Client: The target is UPF0102 protein JCR33_24365 from Acuticoccus, and the binder is a small two-helix protein. Every structure and every verdict on binding discussed here is computed, and nothing has been measured.
Target sequence: MVTVPLGVGRAAPFFPVPAGRSRRTSAERRRSYDFGLAAERDAAHFLRAGGYAILRQRFKGRSGEIDLVAQRDDTVAFVEVKARRRGWDGLDALDWRKQARISAAADEWLAAHPVYAGYCQRYDIALVWPGGAIEYLENAFEHVESGGW
Starting binder sequence: NKEIEEALQKIYVALLYLLMELKKEYRRSSGEVKEKFKEMIEIVKDALKDVSDLLDILEEIEEIEEEEQ

Predicted starting complex, target first:
């Protein structure tokens, strides 16, 4: 039941420059992407173990992206996966602009998949701790109209 | 330390749940009440950043202790 987090590897103390975002190289940005990809796979596994069918991974709409689209019973869940790692506070998943973009992408996905039109729609967050342990936050936000926040 | 880490993780998750509920209340409210929920939301966001910093420091401490082994 309780999982033991593993560190993000053995690194010398990372003290990002306090002045804004430290200048990240292209390689550092790609490494961050790869870490998030691993968290996405862990979240998909977690959802399957919980009885969800994974309908889509990495849906890219015109206005935003959805990390996972999952279905269980009469619910379609649009899941944002957030890997908690050093230097990142996780708040961007709860930002109104991000939520609006996820909402718009969800609308696009549903329009393309009318079989789910009658399903309950839910927006969830899968928080992934170092080591792969997951805290799953059902109904993390409600649909957000773009431009209103 | 495992106990400190577990405590910080629980606090982080609790703050996330609180933030989620505050944002729902913010959307349902209007006028002066809505502005107070907005104020609460910003305070909780700052708390999440502080707890995130504590988790980062704890990870650093653990790396230092492992190197001393």
């Amino acid at each position: 039941m309780v999982t033991v987090p593993l560190g993000v590897g053995r690194a010398a103390p990372f003290f990002p420059v306090p002045a804004g975002r430290s200048r990240r190289t292209s390689a550092e940005r790609r490494r961050s992407y790869d870490f998030g990809l691993a968290a996405e796979r862990d979240a998909a596994h977690f959802l399957r173990a919980g009885g969800y069918a994974i309908l889509r991974q990495r849906f890219k709409g015109r206005s935003g992206e959805i990390d996972l689209v999952a279905q269980r019973d009469d619910t379609v869940a649009f899941v944002e996966v957030k890997a908690r790692r050093r230097g990142w506070d996780g708040l961007d998943a709860l930002d109104w602009r991000k939520q609006a973009r996820i909402s718009a992408a969800a609308d696009e996905w549903l329009a393309a998949h009318p079989v789910y039109a009658g399903y309950c729609q839910r927006y969830d967050i899968a928080l992934v701790w170092p080591g792969g342990a997951i805290e799953y936050l059902e109904n993390a936000f409600e649909h957000v109209e773009s431009g209103g926040w | 330390n495992k106990e400190i880490e577990e405590a910080l993780q629980k606090i982080y998750v609790a703050l996330l749940y609180l933030l989620m509920e505050l944002k729902k209340e913010y959307r349902r409210s209007s006028g002066e009440v809505k502005e107070k929920f907005k104020e609460m939301i910003e305070i909780v966001k700052d708390a999440l950043k502080d707890v995130s910093d504590l988790l980062d420091i704890l990870e650093e401490i653990e790396e230092i202790e492992e190197e001393e082994q």
The first design makes two changes to the binder, Y26H in its first helix and E60A in its second. How does it fare?

Consultant: Predicted affinity falls, so the starting binder remains the template. There, the binder's Y26 lies against the target's W96, and its E60 touches the target's F15. H26 has no lasting contact with the target, and A60 only grazes the target's R86. The whole pose also shifts: the binder's M20 loses the target's L137, and its R27 loses a side-chain hydrogen bond to the backbone of H143. A likely factor is that histidine, smaller and more polar than tyrosine, suits the broad aromatic face of W96 less well, but the two changes can't be separated.

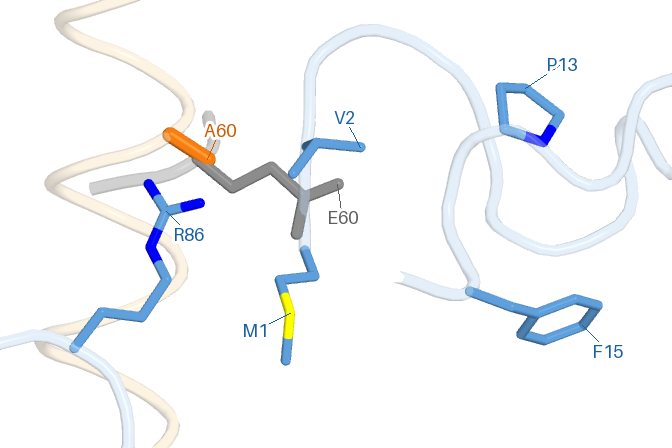
Close-up of E60A in the binder, old side chain in gray and new one in orange, with the target's M1, V2, P13, F15 and R86 in blue. The close-ups each come from a single predicted structure, whose polar contacts are dashed; the text counts only contacts that most of the models share.

Client: Next is a single change in the binder's first helix, K23M.

Consultant: This one is favored by the calculation, and M23 enters the template. The binder's K23 makes a side-chain hydrogen bond to the backbone of the target's L94 and lies against W96. M23 gives up the hydrogen bond but rests on both L94 and W96. Because nothing else changes, the gain belongs to this substitution. The probable reason is that an uncharged, greasy side chain suits these two hydrophobic neighbors better than a charged one.

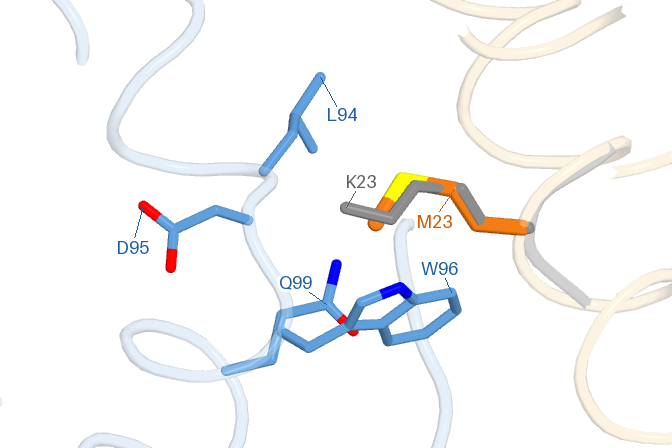
Close-up of K23M, with the old binder laid onto the new pose and the target's L94, D95, W96 and Q99 drawn.

Client: Now M23N/K24A, two neighboring positions in the first helix.

Consultant: The pair is predicted to destabilize the complex severely, and the template stands. N23 keeps only a faint touch on the target's L94 and loses W96. At the next position, the template's K24 hydrogen-bonds through its side chain to the backbone of N139 and touches F141 and E142; A24 has no steady contact at all. The pose moves too, costing the binder's R27 its contact with V144 and K49 its contact with D89. Alanine is too short and nonpolar to replace what lysine does, which may explain part of the drop, though asparagine could share the blame.

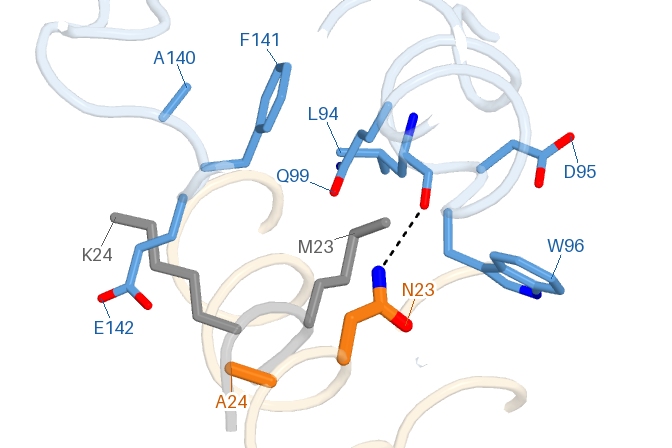
Close-up of M23N/K24A, with the target's L94, D95, W96, Q99, A140, F141 and E142 drawn.

Client: What about Y12M in the first helix together with L48I in the second?

Consultant: Predicted affinity rises, and M12 and I48 both join the template. The contacts don't explain why. The binder's Y12 hydrogen-bonds to the backbone of the target's D89 and touches L127 and W129, whereas M12 keeps only W129. I48 sits on L91 just as L48 does. The design improves while showing fewer contacts, and there is no telling which change helps.

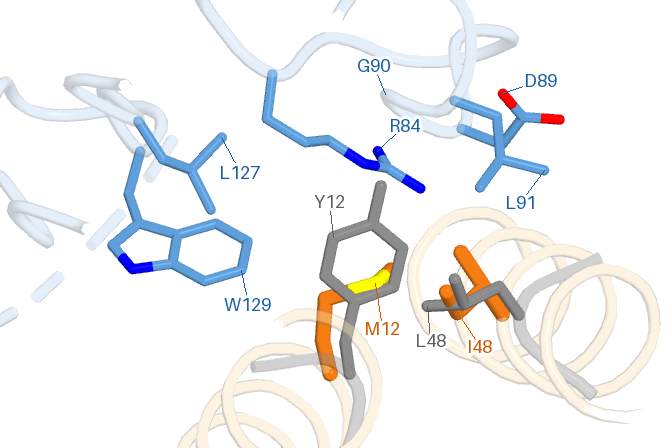
Close-up of Y12M/L48I, with the target's R84, D89, G90, L91, L127 and W129 drawn.

Client: Then K45P/L55N, both in the second helix.

Consultant: The calculation disfavors it, so the template is unchanged. The binder's K45 rests on the target's L91; P45 leaves that residue and only skims F15 and P16. N55 still touches R84, as L55 does. The pose shifts, and the first helix trades contacts: M12 gains W88, L16 gains L127 and M23 gains D95, while L19 and M23 lose L94 and M20 loses L137. Proline tends to disrupt helices, which is a plausible cause, but L55N is not cleared.

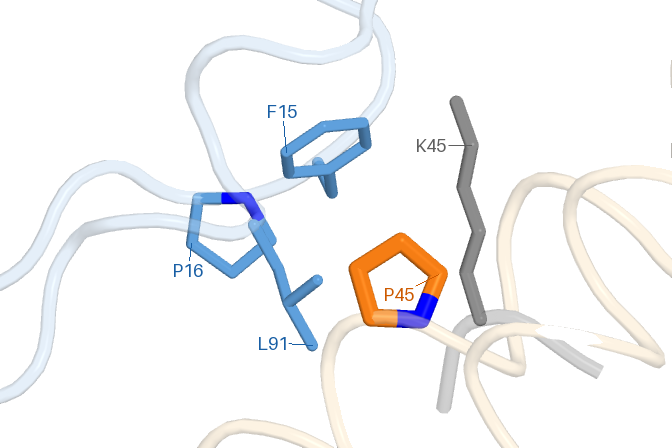
Close-up of K45P, with the target's F15, P16 and L91 drawn.

Client: The following design has R28I in the first helix and K49R in the second.

Consultant: It is predicted to bind less well than the template, which carries on as before. The binder's R28 forms a salt bridge with the target's E142, and I28 has no steady contact. R49 does gain a salt bridge with D89 while staying on L91, yet the design still loses overall. Elsewhere, K24 loses F141 and R27 loses W96. Isoleucine carries no charge to pair with E142, so the missing salt bridge is a reasonable suspect.

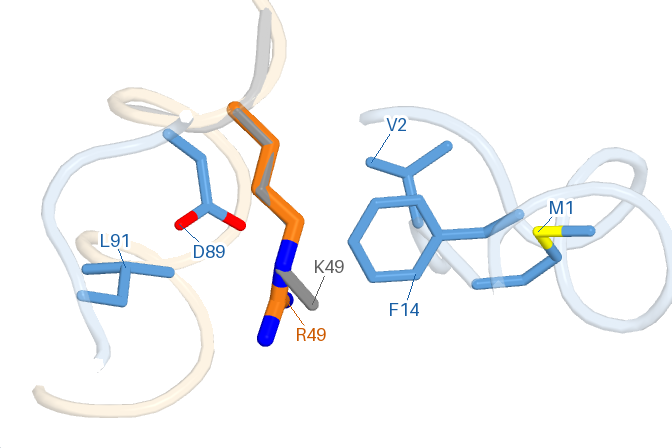
Close-up of K49R, with the old binder laid onto the new pose and the target's M1, V2, F14, D89 and L91 drawn.

Client: L16Y/E21W, both in the first helix?

Consultant: A large fall in predicted affinity, and no change of template. The binder's L16 sits on the target's L137; Y16 leaves it for L94 and L127. Position 21 has no steady contact with the target, whether glutamate or tryptophan. The pose shifts, and M20 loses L137, K24 loses F141 and R27 loses V144. Tyrosine is bulkier than leucine, so it may not fit the same space, though the tryptophan could also contribute.

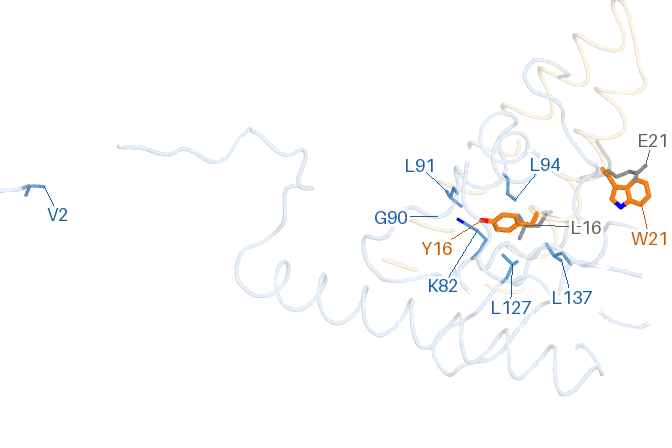
Close-up of L16Y/E21W, with the target's V2, K82, G90, L91, L94, L127 and L137 drawn.

Client: A single change again, Q9K, near the start of the first helix.

Consultant: K9 is disfavored by the calculation, and Q9 stays. The contacts give no reason. Lysine touches the target's W129 just as glutamine does, and the binder's Y17 even gains a side-chain hydrogen bond to the backbone of Y136. What can be said is that the lysine itself is responsible, since it is the only change.

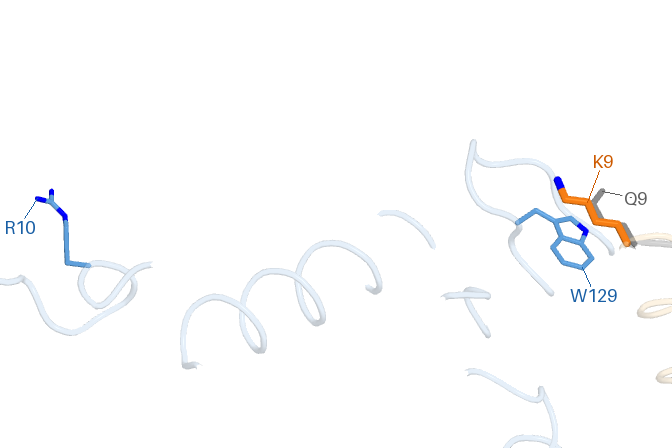
Close-up of Q9K, with the target's R10 and W129 drawn.

Client: M12K/K24I, two more positions in the first helix.

Consultant: This is predicted to weaken binding greatly, so M12 and K24 both remain. Neither new side chain is placed reliably enough to read its contacts. In the template, M12 sits on the target's W129, while K24 hydrogen-bonds to the backbone of N139 and touches F141 and E142. One inference is that isoleucine, whose side chain can't hydrogen-bond, is a poor stand-in for K24; the charge brought in at position 12 may hurt as well.

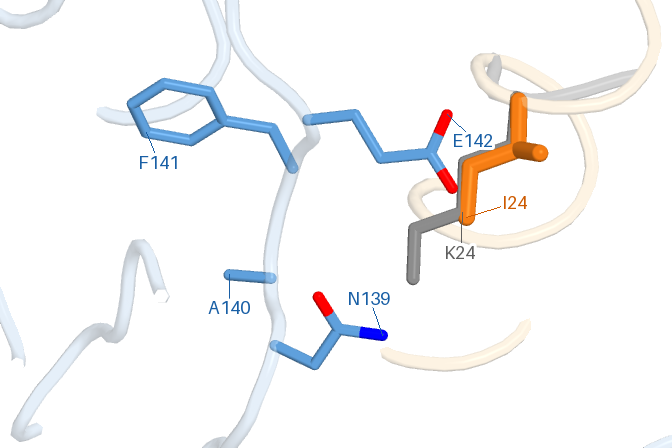
Close-up of K24I, laid onto the earlier design's pose, with the target's N139, A140, F141 and E142 drawn.

Client: And E21S/R28L, also in the first helix?

Consultant: Predicted affinity drops sharply, and the template holds. Position 21 is without steady contact before and after. L28 loses the salt bridge that R28 makes with the target's E142. The binder's K24 takes up a salt bridge with E142 instead, but gives up the backbone of N139 and F141, and Y26 comes away from W96. V13 gains L137, and Y17 gains a hydrogen bond to the backbone of E138. As with isoleucine earlier, leucine has no charge to offer E142, which probably matters here.

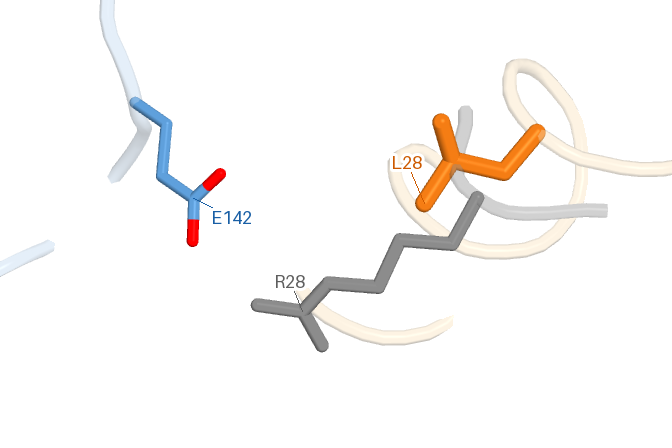
Close-up of R28L, with the target's E142 drawn.

Client: Next, E21Q/R27H, same helix.

Consultant: The complex is predicted to be much less stable, and R27 keeps its place in the template. That arginine lies against the target's W96 and V144 and hydrogen-bonds through its side chain to the backbones of E142 and H143. H27 retains only W96. The binder's K24, Y26 and K49 also lose F141, W96 and D89 respectively, while M12 gains W88. Histidine is shorter than arginine and has fewer hydrogen-bonding groups, a likely handicap. Q21, like E21, has no steady contact.

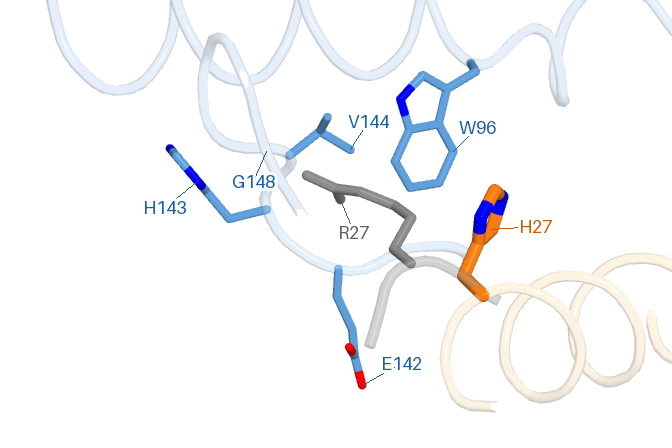
Close-up of R27H, with the target's W96, E142, H143, V144 and G148 drawn.

Client: K45F/E63F puts two aromatics into the second helix.

Consultant: The calculation strongly disfavors it, and the template is kept. F45 touches the target's L94 as well as L91, one more residue than K45 reaches. F63, however, merely brushes R86, where E63 forms a salt bridge. The pose shifts, K24 loses the backbone of N139 and F141, and Y26 loses W96. Phenylalanine can't replace glutamate's charge opposite R86, a probable cost, though F45 may share in the loss.

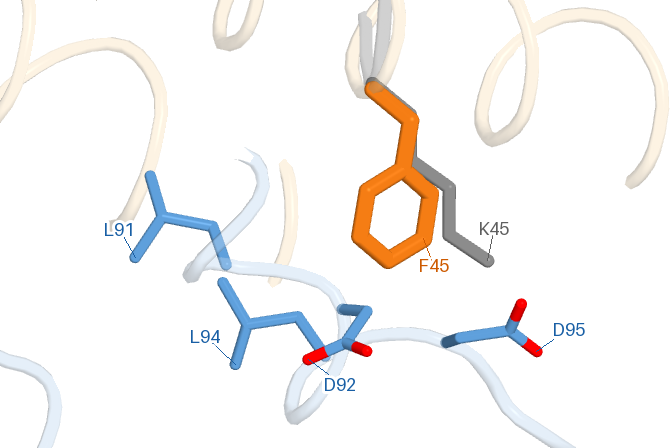
Close-up of K45F, with the old binder laid onto the new pose and the target's L91, D92, L94 and D95 drawn.

Client: Now R27K in the first helix with E67A near the end of the second.

Consultant: Predicted affinity falls a long way, and the template is untouched. K27 stays on the target's W96 and keeps the hydrogen bond to the backbone of H143, but loses the one to E142 and the contact with V144. Position 67 has no steady contact in either form. M12 gains W88, while K49 and S52 lose D89. Lysine matches arginine's charge but has fewer hydrogen-bonding groups, so charge alone is probably not enough here.

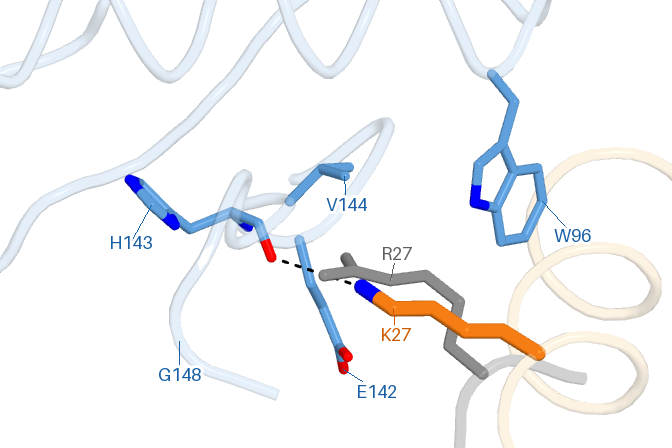
Close-up of R27K, with the target's W96, E142, H143, V144 and G148 drawn.

Client: L16K, on its own?

Consultant: It is predicted to destabilize the complex badly, and L16 stays in the template. The lysine isn't placed reliably, so its contacts can't be read. Since L16 sits on the target's L137, the likely problem is a charged side chain where a greasy one belongs.

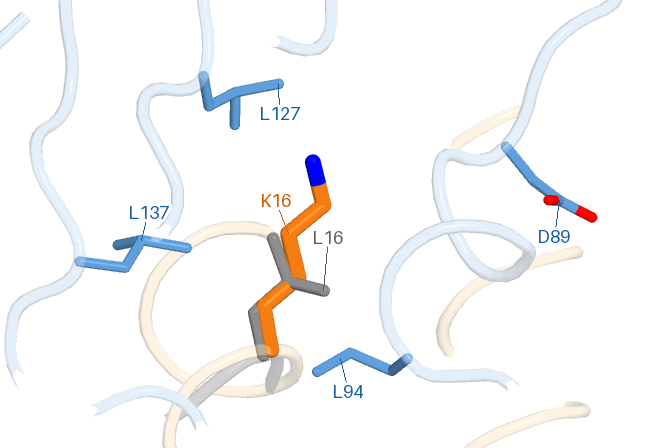
Close-up of L16K, laid onto the earlier design's pose, with the target's D89, L94, L127 and L137 drawn.

Client: M12F/Y17R, both in the first helix.

Consultant: The pair is predicted to stabilize the complex, and F12 and R17 become part of the template. Where M12 touches only the target's W129, F12 also reaches R84, W88 and L127. R17 stays on L137, as Y17 does, and adds a salt bridge with E135. K49 and S52 lose D89 along the way. A larger aromatic side chain among hydrophobic neighbors and a positive charge beside E135 both make sense, but their shares can't be separated.

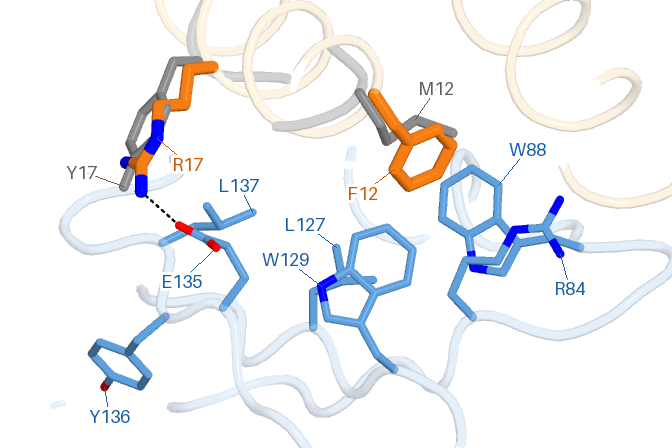
Close-up of M12F/Y17R, with the target's R84, W88, L127, W129, E135, Y136 and L137 drawn.

Client: And Q9A in the first helix with E60M in the second?

Consultant: Predicted affinity is essentially unchanged, so the template is retained. A9 still touches the target's W129, and M60 makes firmer contact with R86 than E60 does. That extra contact brings no visible benefit, though a small gain at one position could be hiding a small loss at the other.

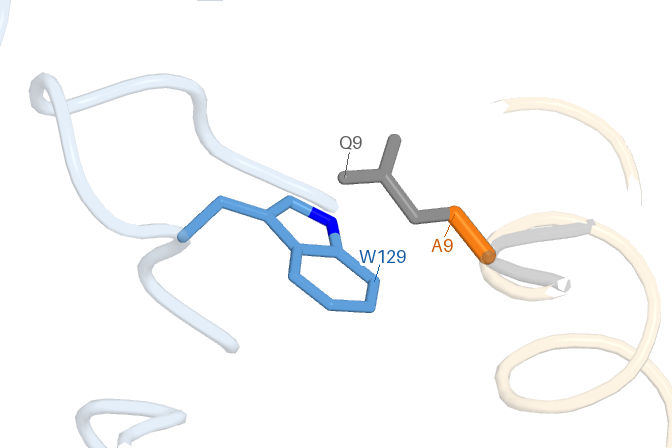
Close-up of Q9A, with the old binder laid onto the new pose and the target's W129 drawn.

Client: Which design comes out best overall, and how does it differ from the start?

Consultant: The best is the template with F12 and R17. It differs from the starting binder by Y12F, Y17R, K23M and L48I, and its predicted affinity is far higher.
Final binder sequence: NKEIEEALQKIFVALLRLLMELMKEYRRSSGEVKEKFKEMIEIVKDAIKDVSDLLDILEEIEEIEEEEQ

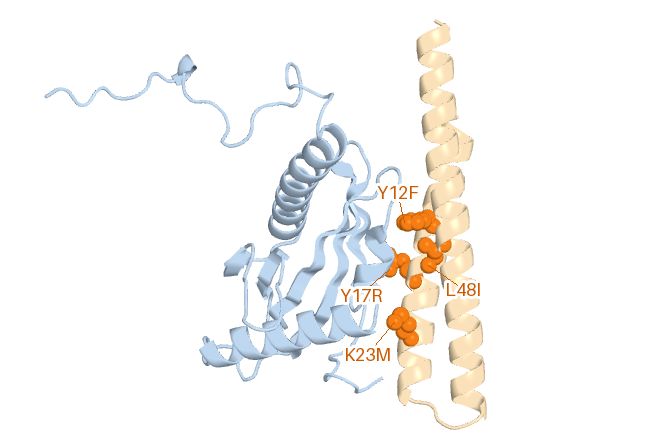
The whole final complex, target in pale blue and binder in pale orange, with the side chains that differ from the start as orange spheres.

Client: So what does this target want from a binder?

Consultant: The predictions favor a first helix that is greasy where it meets the target's hydrophobic residues and positively charged at the edges. Position 16 needs leucine, against L137: lysine alone fails there, and tyrosine fails in a pair. Position 23 favors methionine, against L94 and W96. Position 12 favors phenylalanine, near W88, L127 and W129, though it was only tried alongside other changes.

For the charged positions, keep K24 for the backbone of N139, R27 for W96, V144 and the backbones of E142 and H143, and R28 for E142. Every replacement tried at these three loses, though always as part of a pair. R17, facing E135, appears in a winning pair.

In the second helix, leucine or isoleucine at 48 covers L91, while D56, E59 and E63 form salt bridges with the target's R84 and R86. D56 and E59 were never varied, so their importance is inferred from contacts alone.

Avoid lysine at position 9, and be wary of proline at 45 and of trading E63 for an aromatic. Above all, don't judge a change by its number of contacts: some designs here gain contacts and lose predicted affinity, and one does the reverse.